Side-chain swaps in an antibody Fv modelled against a Nocardioides winged helix-turn-helix domain

The surface covered by the binder lay mostly on helices of the target, a winged helix-turn-helix domain-containing protein from Nocardioides, and extended onto a strand and nearby loops. It carried a mixture of charged, polar and hydrophobic side chains.

Target sequence: MLAVQDVRLDPTSRQVWRGDREIRLSRKEFQLLHALMARPGDIVTRGELMADVWQTSFYTNSKTIDVHLGWLRRKLGDDPRKPTLITTHRGRGLRFEPVGDPVAR

The binder was an antibody Fv, made of heavy-chain (HC) and light-chain (LC) variable domains, and began as: VH: QVQLQQSGAELVKPGASVKLSCKASGYDFTWFAIHWVKQRPGQGLEWIGEIDPYNGKTNYNQIFEGKATLTVDKSSTTAYLQLSSLTSEDSAVYYCARWDDDNKSLAYWGQGTSVTVSS VL: DIVMTQSPSSLTVTAGEKVTMTCKSSQSLYRSDYGVDLLTWYQQIPGQPPKLLIYWASDRYSGVPDRFTGSGSGTDFTLTISSVQAEDLAVYYCQNMSQKPYTFGVGTKLELK

A model of the two together, with the target as the first chain:
Amino acid sequence: MLAVQDVRLDPTSRQVWRGDREIRLSRKEFQLLHALMARPGDIVTRGELMADVWQTSFYTNSKTIDVHLGWLRRKLGDDPRKPTLITTHRGRGLRFEPVGDPVAR
Amino acid sequence: QVQLQQSGAELVKPGASVKLSCKASGYDFTWFAIHWVKQRPGQGLEWIGEIDPYNGKTNYNQIFEGKATLTVDKSSTTAYLQLSSLTSEDSAVYYCARWDDDNKSLAYWGQGTSVTVSS
Amino acid sequence: DIVMTQSPSSLTVTAGEKVTMTCKSSQSLYRSDYGVDLLTWYQQIPGQPPKLLIYWASDRYSGVPDRFTGSGSGTDFTLTISSVQAEDLAVYYCQNMSQKPYTFGVGTKLELK
Repeated sequence: MLAVQDVRLDPTSRQVWRGDREIRLSRKEFQLLHALMARPGDIVTRGELMADVWQTSFYTNSKTIDVHLGWLRRKLGDDPRKPTLITTHRGRGLRFEPVGDPVAR
Repeated sequence: QVQLQQSGAELVKPGASVKLSCKASGYDFTWFAIHWVKQRPGQGLEWIGEIDPYNGKTNYNQIFEGKATLTVDKSSTTAYLQLSSLTSEDSAVYYCARWDDDNKSLAYWGQGTSVTVSS
Repeated sequence: DIVMTQSPSSLTVTAGEKVTMTCKSSQSLYRSDYGVDLLTWYQQIPGQPPKLLIYWASDRYSGVPDRFTGSGSGTDFTLTISSVQAEDLAVYYCQNMSQKPYTFGVGTKLELK
């Protein structure tokens, strides 16, 4: 069981919750979330995500990551204009934030 | 790289059952649903249903409930379609196909298995 | 269940001609949670399994030539082949991927003169 902020992820059952509400994810959305939550606070590069989630050495189209990230954020209720869960770091990768916005708390 | 290898043609009698196999390779079997599709000679395609290889959960087209049973064997990375109480209407080519989350479509198909029901 | 209606049932054309075929669904295939129309086109060459051609109504699958164009939205969809080649002789199927059961159209058969 991984738990960061109010998001919980069970790798065994492949279930995810935001607070008390279960969130139904696609397999790719789950894999993307799992890869980020396994390293909270770390930037996971787009190259790492393509290798780990898409399992390809020759596939370089990172637009697939952005499509699934958009869907994942919508299902989690994570506003892409002002995200508190998953942040994009241009030219570097994605990060699952270990804590929410201190001002919003 | 992704391959779905289906079992050979079946010639069976009315009222019998048959179990068709779909051996998957080139990917992690438990991460992608397997779908089954029927095609009668000179006819279009019919969606039978899908199975989640991780937990065995199924969804059927209701017209195949009681006719079709989908199962998987994780250790052999093989999906199965069992057809029961065979009639001439079950004579068809049966395809397995793998779901692809990137396009929300059936991107990879087996070669098909022909089932012929005759007395 | 969503009914998929394809027309025409067959087309006979000369190589190099533009071909247009339609697919209509009995309900909208748009999914607001994905922001796309979940309509897929397949090509089936005789004796072969179907091949993924177009997904989300208008996106070409990897390796599909740019002479294939998908268009439309909601309930009305079109597949266009801008200049038909000999290898394009096939049956073309549309499929509803928006809600289960994932129903198919009956297909449009393309033949060359």

Binder residues are marked HC or LC, and residues without a chain label belong to the target. Numbering runs sequentially along each chain and follows no antibody scheme. All structures and effects on binding were computed, not measured, and reflected how a structure prediction model judged the interface. Each candidate was built from and compared with the reference, meaning the best design up to that point. The first reference was the starting design, which could not be placed on the target with confidence.

After a swap of D to L at position 102 of the HC, predicted binding of the target deteriorated. The swap replaced a carboxylate in CDR-H3 with a hydrophobic side chain of similar size. Neither version of the Fv had a reliable placement, so no contact could account for the difference. The starting design remained the reference.

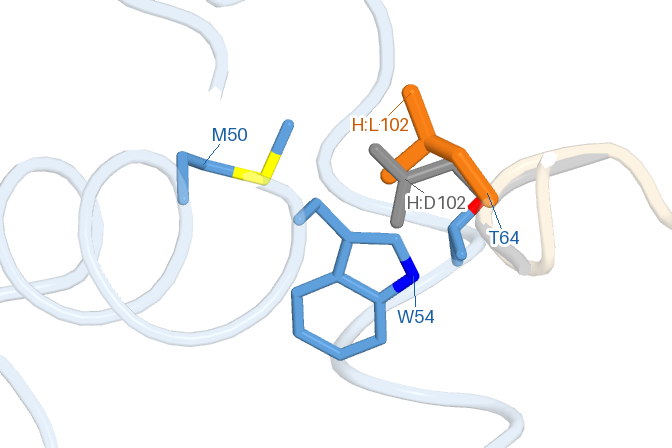
HC D to L at position 102 near M50, W54 and T64, with the old binder laid onto the new pose, the old side chain in gray, the new one in orange and target residues in blue. Here and below, any dashes link polar atoms that lie close in one sampled model; a bond that most other predictions lack is treated as absent in the text.

A swap of V to I at position 36 of the LC was likely a large improvement. The Fv now took up a defined position on the target, with LC I36 in CDR-L1 resting against the helix residue W71. Isoleucine keeps the branched shape of valine and adds a carbon, and that extra hydrophobic reach may have helped the loop settle on the helix. This candidate became the reference.

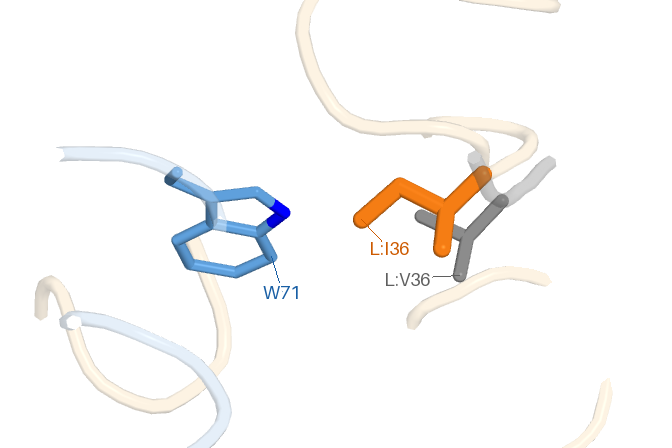
LC V to I at position 36, shown with target W71.

The next candidate altered the HC by W to T at position 99 and K to L at position 104, and its predicted grip on the target tightened greatly. Both positions lay in CDR-H3. Neither residue at HC 99 kept up any contact with the target, while HC L104 lay against W71 as the lysine had. The Fv as a whole shifted, however. HC D28 gained a salt bridge with R14, HC F32 came against R27, and HC D52 moved its salt bridge from R27 to R24. HC W31 left Q31, and HC Y54 gave up a hydrogen bond to the backbone of T12.

Removing a bulky ring may have let the loop rearrange, and removing a positive charge may have suited a site rich in arginine and lysine, but the effects could not be separated. Both swaps were carried forward in the new reference.

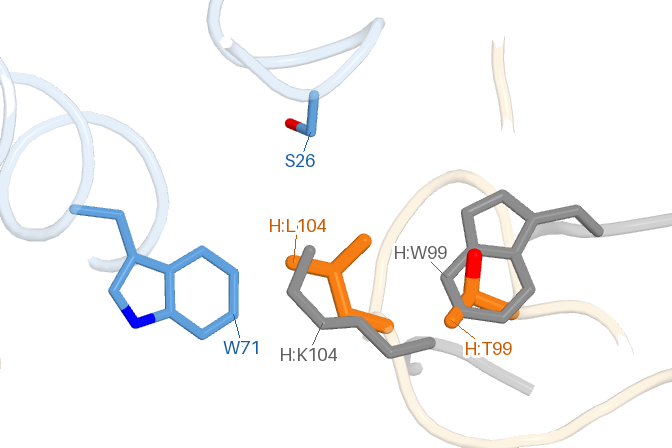
HC W to T at position 99 and K to L at position 104, shown with target S26 and W71.

With L to R at position 104 of the HC and D to N at position 59 of the LC, the candidate likely ranked alongside the reference as a binder. HC R104 stayed against W71 and added a hydrogen bond to S26 and a salt bridge with E29. In CDR-L2, neutral LC N59 lost the salt bridge that the aspartate had made with K63. The contacts of HC F32 with R27, HC D102 with T64 and LC W56 with K63 also disappeared. Gains and losses may have cancelled, and neither swap was kept.

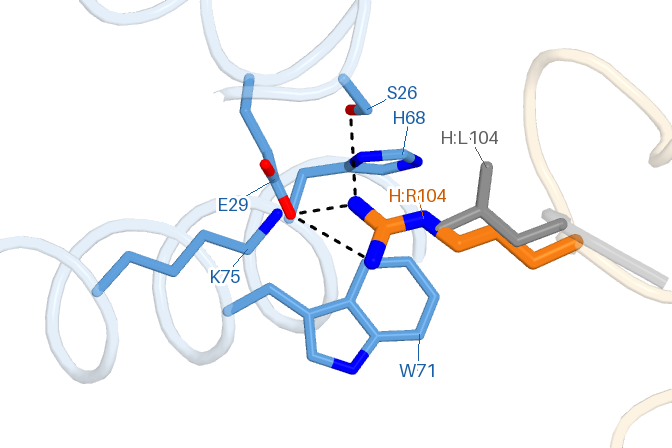
HC L to R at position 104, shown with target S26, E29, H68, W71 and K75.

On swapping W to I at position 56 of the LC, affinity for the target was predicted to decrease. The CDR-L2 tryptophan had spread across K63, T64, V67 and W71, whereas isoleucine only grazed K63. A compact aliphatic group apparently could not replace a broad ring on this helix face. Farther away, HC Y54 lost its hydrogen bond to the S13 backbone and HC D101 lost its hold on K28. New contacts, including LC I36 with K63 and HC D102 with H68, did not appear to compensate, and the tryptophan was retained.

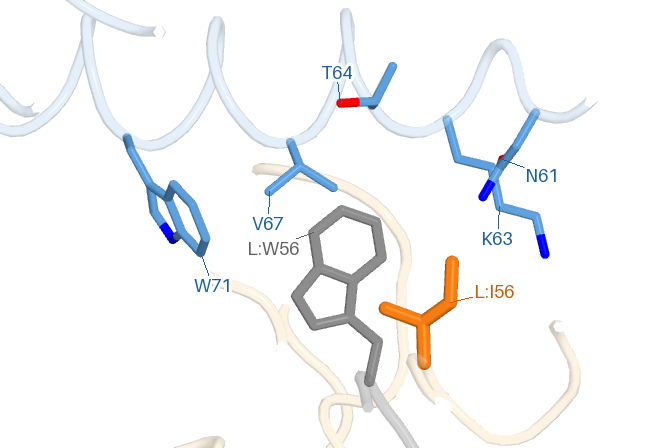
LC W to I at position 56, shown with target K63, T64, V67 and W71.

Under the LC swaps Y to E at position 34 and D to T at position 59, modelled affinity hardly moved. In CDR-L1, LC Y34 had lain against V67, G70 and W71 and hydrogen-bonded to W71. Glutamate covered the same residues, bonded to the W71 backbone and added a salt bridge with R74, while LC T59 lost the bridge to K63. One charge pair may have made up for the other, or neither may have mattered much. The reference was unchanged.

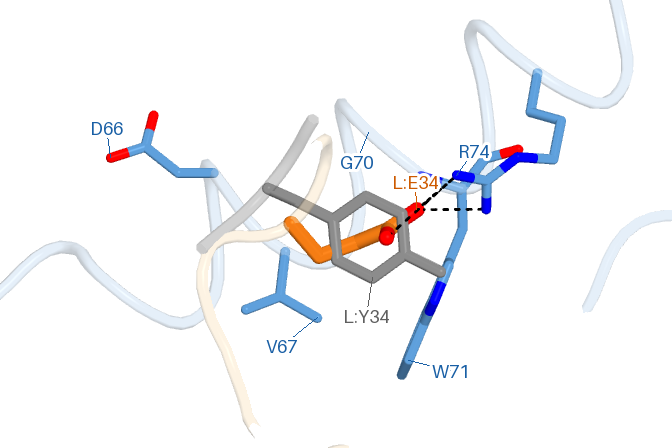
LC Y to E at position 34, shown with target V67, G70, W71 and R74.

Predicted binding after D to P at position 101 of the HC deteriorated sharply. This CDR-H3 aspartate had formed salt bridges with R27 and K28 and had also lain against K28. With proline, the Fv no longer had a dependable placement. Proline both removes the charge and restricts the backbone, and this candidate could not show which mattered more. The swap was discarded.

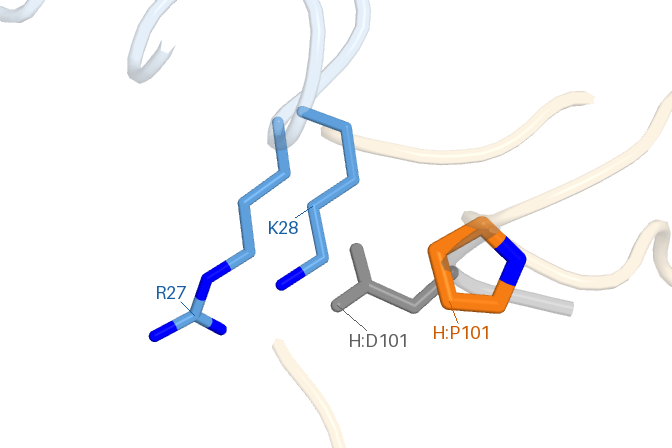
HC D to P at position 101, shown with target R27 and K28.

Combining D to S at position 52 of the HC with I to Y at position 36 of the LC was likely a major setback. In the reference, HC D52 in CDR-H2 paired with R24, and LC I36 by now sat against V67. After the swaps, the arrangement of the complex became uncertain. Serine cannot form a salt bridge, and tyrosine may have been too large for the space beside the helix, so either could have been responsible. Neither was carried forward.

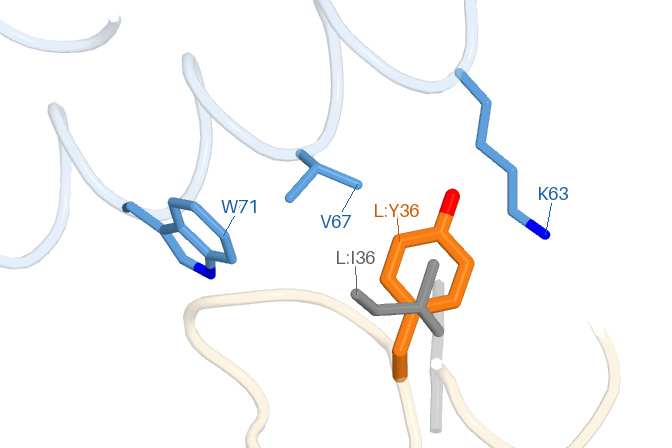
LC I to Y at position 36, shown with target K63, V67 and W71.

The binder was next altered by D to E at position 101 of the HC and Y to F at position 34 of the LC, which loosened its predicted grip. HC E101 touched both R27 and K28 but kept a salt bridge only with R27, suggesting that the longer side chain put its charge in a less useful place. LC F34 rested on G70, W71 and R74 and, lacking a hydroxyl, made no hydrogen bond to W71. HC D102 also lost its hydrogen bonds to T64 and H68, and LC W56 left T64. The cost could not be assigned to either of these conservative swaps, and both were dropped.

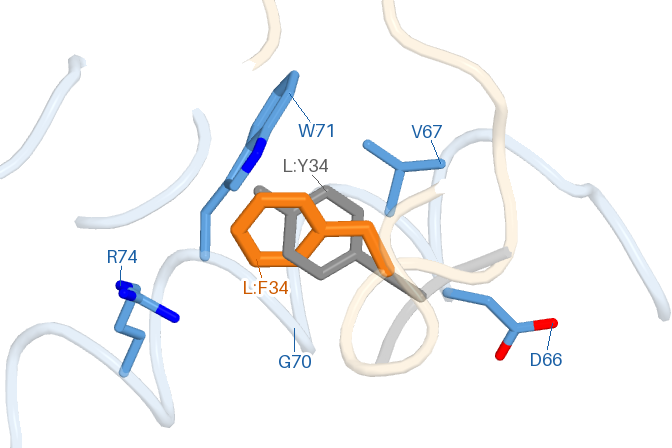
LC Y to F at position 34, shown with target V67, G70, W71 and R74.

With Y to I at position 102 of the LC, the candidate likely ranked above the reference. Neither side chain at this CDR-L3 position had a persistent contact with the target, and the changes appeared elsewhere in the LC. LC M97 came against W71 and LC I36 reached K63. LC Y34 traded its packing against W71 for packing against D66, while keeping its hydrogen bond to W71. The benefit was presumably indirect, with the smaller residue allowing the neighbouring loops to sit differently. This candidate became the reference.

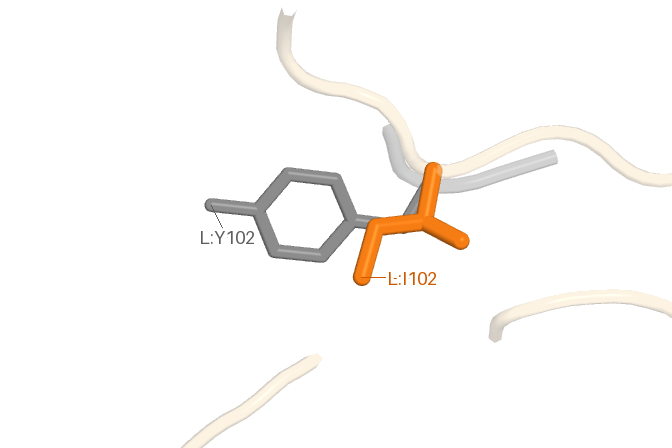
LC Y to I at position 102, with no target residue near enough to be drawn.

When Y to W at position 54 of the HC was paired with L to I at position 38 of the LC, affinity was expected to decrease. In CDR-H2, HC Y54 had lain against R24 and hydrogen-bonded to the S13 backbone, and tryptophan preserved only the R24 contact. LC 38, in CDR-L1, merely brushed W71 before and after. At W71, packing by LC M97 was lost and packing by LC Y34 returned. The missing hydrogen bond was a plausible cause, although the LC swap could have contributed. The reference stood.

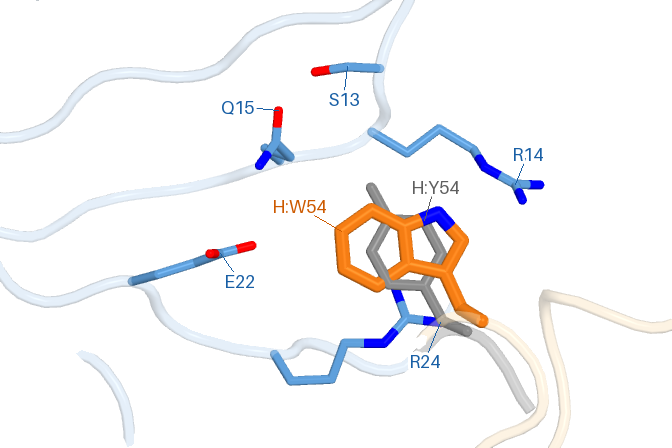
HC Y to W at position 54, shown with target S13, R14, Q15, E22 and R24.

Under L to G at position 104 of the HC, computed affinity stayed essentially level. Glycine left only a marginal contact with W71 where leucine had rested against the ring, and no other contacts changed. The leucine's packing therefore seemed to contribute little, even though the residue had arrived as part of a large predicted gain. With no advantage for glycine, HC L104 was kept.

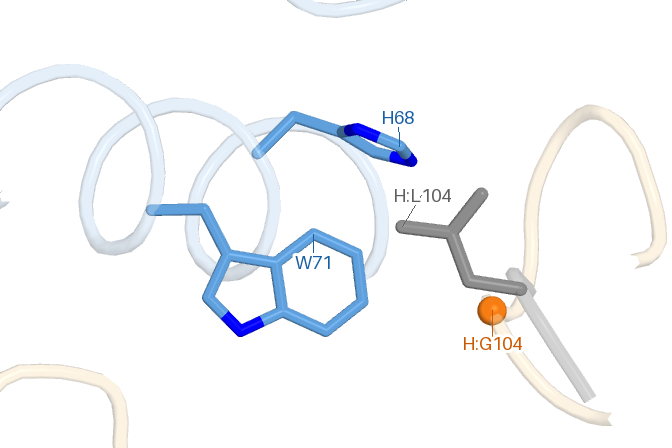
HC L to G at position 104, shown with target H68 and W71.

After L to I at position 104 of the HC, modelled binding deteriorated. Isoleucine made no lasting contact with the target, but the glycine candidate suggested that losing W71 was not enough to explain this. HC D101 also lost its salt bridge and packing with K28, the backbone hydrogen bond of HC T30 moved from R14 to R24, and HC W31 and LC Y34 picked up contacts with S26 and W71, respectively. Isoleucine branches next to the backbone, which may have reshaped CDR-H3 and drawn HC D101 away from K28. The swap was not kept.

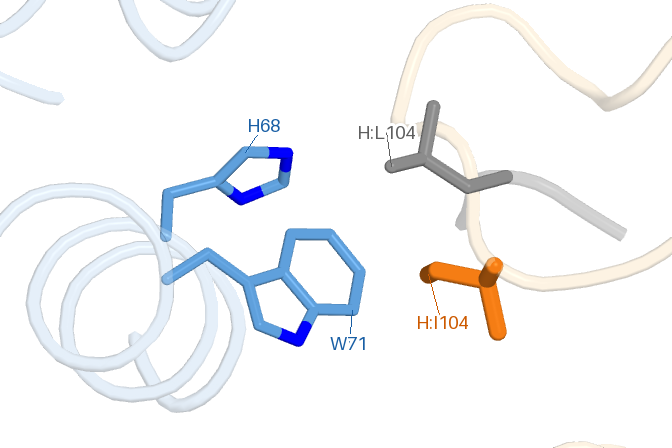
HC L to I at position 104, shown with target H68 and W71.

A swap of Y to N at position 54 of the HC was likely a severe setback. Asparagine can form hydrogen bonds, but it is much shorter than tyrosine and only skimmed S13 and R24. In neighbouring CDR-H1, HC T30 lost its backbone hydrogen bond to R14 and HC F32 left R27, although LC W56 gained contact with W71. Because this swap was made alone, it pointed to a need for the reach and ring surface of HC Y54, which stayed in the reference.

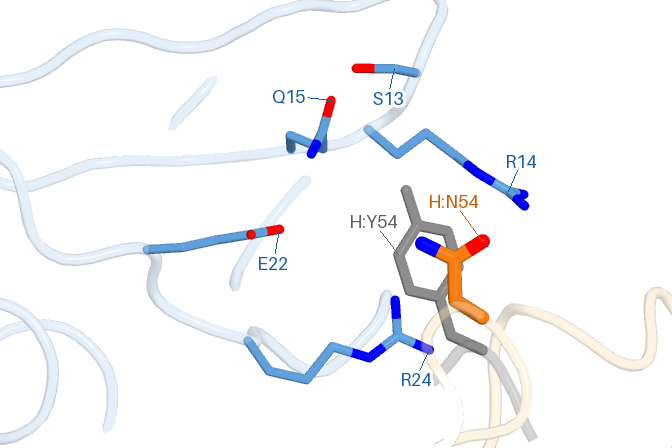
HC Y to N at position 54, shown with target S13, R14 and R24.

Another candidate carried Y to P at position 54 of the HC and I to L at position 36 of the LC, and its predicted grip was greatly loosened. HC P54 still touched R24 but could not donate a hydrogen bond to S13, and the backbone bond from HC T30 to R14 was again lost. LC L36 met K63 and V67 just as isoleucine had. Packing was gained between HC D52 and R24 and between HC L104 and H68. The resemblance to the asparagine result made proline the likelier cause, though it was not tested alone. Both swaps were dropped.

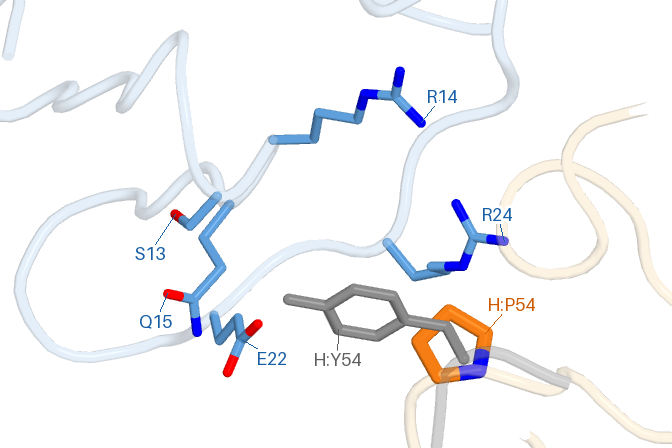
HC Y to P at position 54, shown with target S13, R14 and R24.

With the HC swaps Y to F at position 54 and L to I at position 104, the candidate likely ranked below the reference. HC F54 kept the ring against R24 but lost the bond to S13, and HC I104 again failed to hold W71. As with isoleucine alone, HC D101 let go of K28, while HC T30 bonded to R24 and HC W31 met S26. HC D102 also lost a hydrogen bond to H68. Since isoleucine alone had produced a similar decline, the cost of removing the tyrosine hydroxyl remained unclear. The reference was retained.

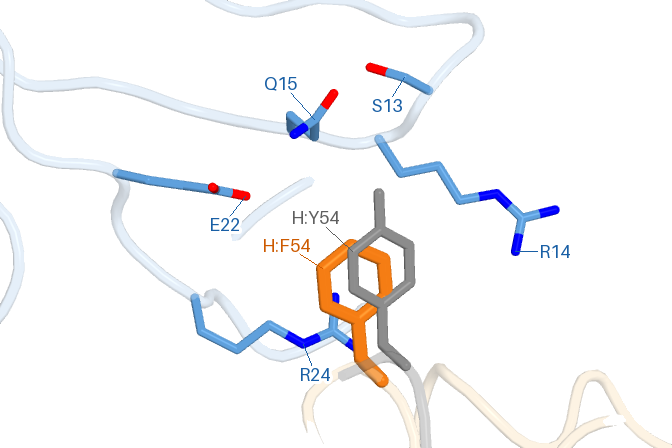
HC Y to F at position 54, shown with target S13, R14 and R24.

On swapping D to N at position 101 of the HC, affinity was predicted to fall steeply. Asparagine has nearly the shape of aspartate but no charge, and the salt bridges with R27 and K28 gave way to glancing contacts with K28 and H68. HC D102 lost its hydrogen bond to T64, LC Y34 shifted its packing from D66 to W71, and HC W31 gained S26. This was the clearest indication that the negative charge itself mattered at HC 101, and the aspartate was kept.

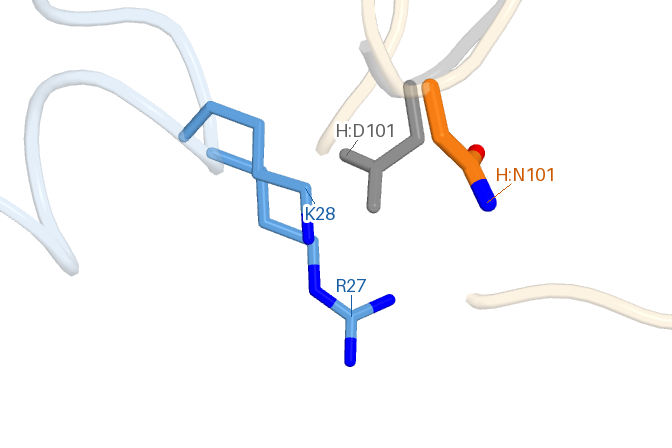
HC D to N at position 101, shown with target R27 and K28.

Under L to D at position 104 of the HC and D to A at position 33 of the LC, computed affinity moved far downward. HC D104 still lay against W71, while LC A33 in CDR-L1 lost the contact that aspartate had made with P80. HC F32 left R27 and HC D102 lost hydrogen bonds to T64 and H68, while HC W31 gained S26 and LC Y34 regained packing with W71. A carboxylate beside a tryptophan ring, in an already acidic loop, may have been unfavorable, but the LC swap could also have been responsible. Neither was adopted.

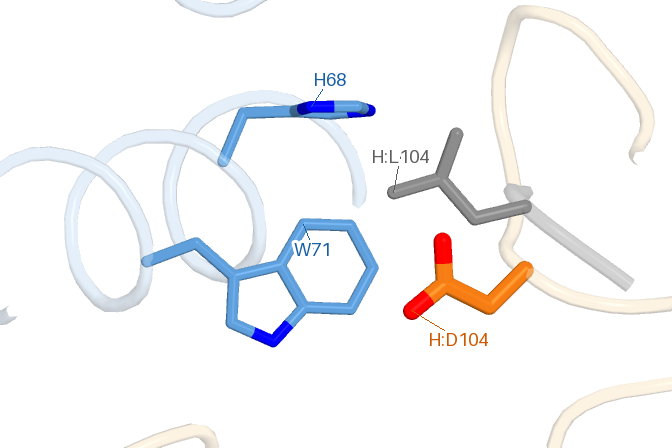
HC L to D at position 104, shown with target H68 and W71.

The best design overall combined V to I at position 36 and Y to I at position 102 of the LC with W to T at position 99 and K to L at position 104 of the HC. It was predicted to bind far better than the starting design, and its interface was modelled with confidence.

Final sequence: VH: QVQLQQSGAELVKPGASVKLSCKASGYDFTWFAIHWVKQRPGQGLEWIGEIDPYNGKTNYNQIFEGKATLTVDKSSTTAYLQLSSLTSEDSAVYYCARTDDDNLSLAYWGQGTSVTVSS VL: DIVMTQSPSSLTVTAGEKVTMTCKSSQSLYRSDYGIDLLTWYQQIPGQPPKLLIYWASDRYSGVPDRFTGSGSGTDFTLTISSVQAEDLAVYYCQNMSQKPITFGVGTKLELK

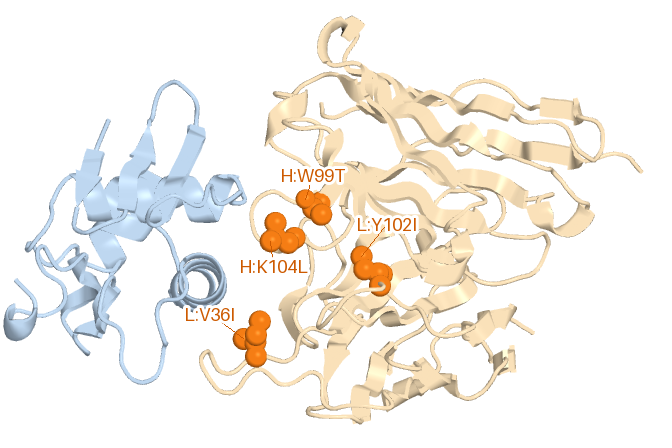
The whole final complex, with the target in pale blue, the binder in pale orange and the side chains that differ from the start as orange spheres.

Taken together, the predictions favored a binder that met the target's basic residues with well-placed acids. The strongest case was HC D101 against R27 and K28, where asparagine and proline were each very costly and glutamate appeared in a weaker paired candidate. HC D28 and HC D52 paired with R14 and R24, although neither was tested alone. Aspartate was also preferred to leucine at HC 102, where it hydrogen-bonded to W54, T64 and H68 in the final complex. Not every salt bridge seemed essential, since candidates lacking the one from LC D59 to K63 held level.

The predictions also favored aromatic side chains on both sides of the site: tyrosine at HC 54 to span R24 and the S13 backbone, and tryptophan at LC 56 to cover K63, T64 and V67. HC W31 and HC F32 added packing around R27 but were never varied. Isoleucine suited LC 36 beside K63 and V67, and LC 34 accepted tyrosine or, in a paired swap, glutamate, both of which hydrogen-bonded to W71.

At HC 104, leucine, glycine and, in a paired swap, arginine were comparable, while the predictions argued against isoleucine and, less directly, aspartate. Away from direct contact, they favored isoleucine over tyrosine at LC 102 and were compatible with threonine at HC 99. The changes they most clearly disfavored were removing the charge at HC 101, placing proline there, and replacing the rings at HC 54 or LC 56 with small side chains.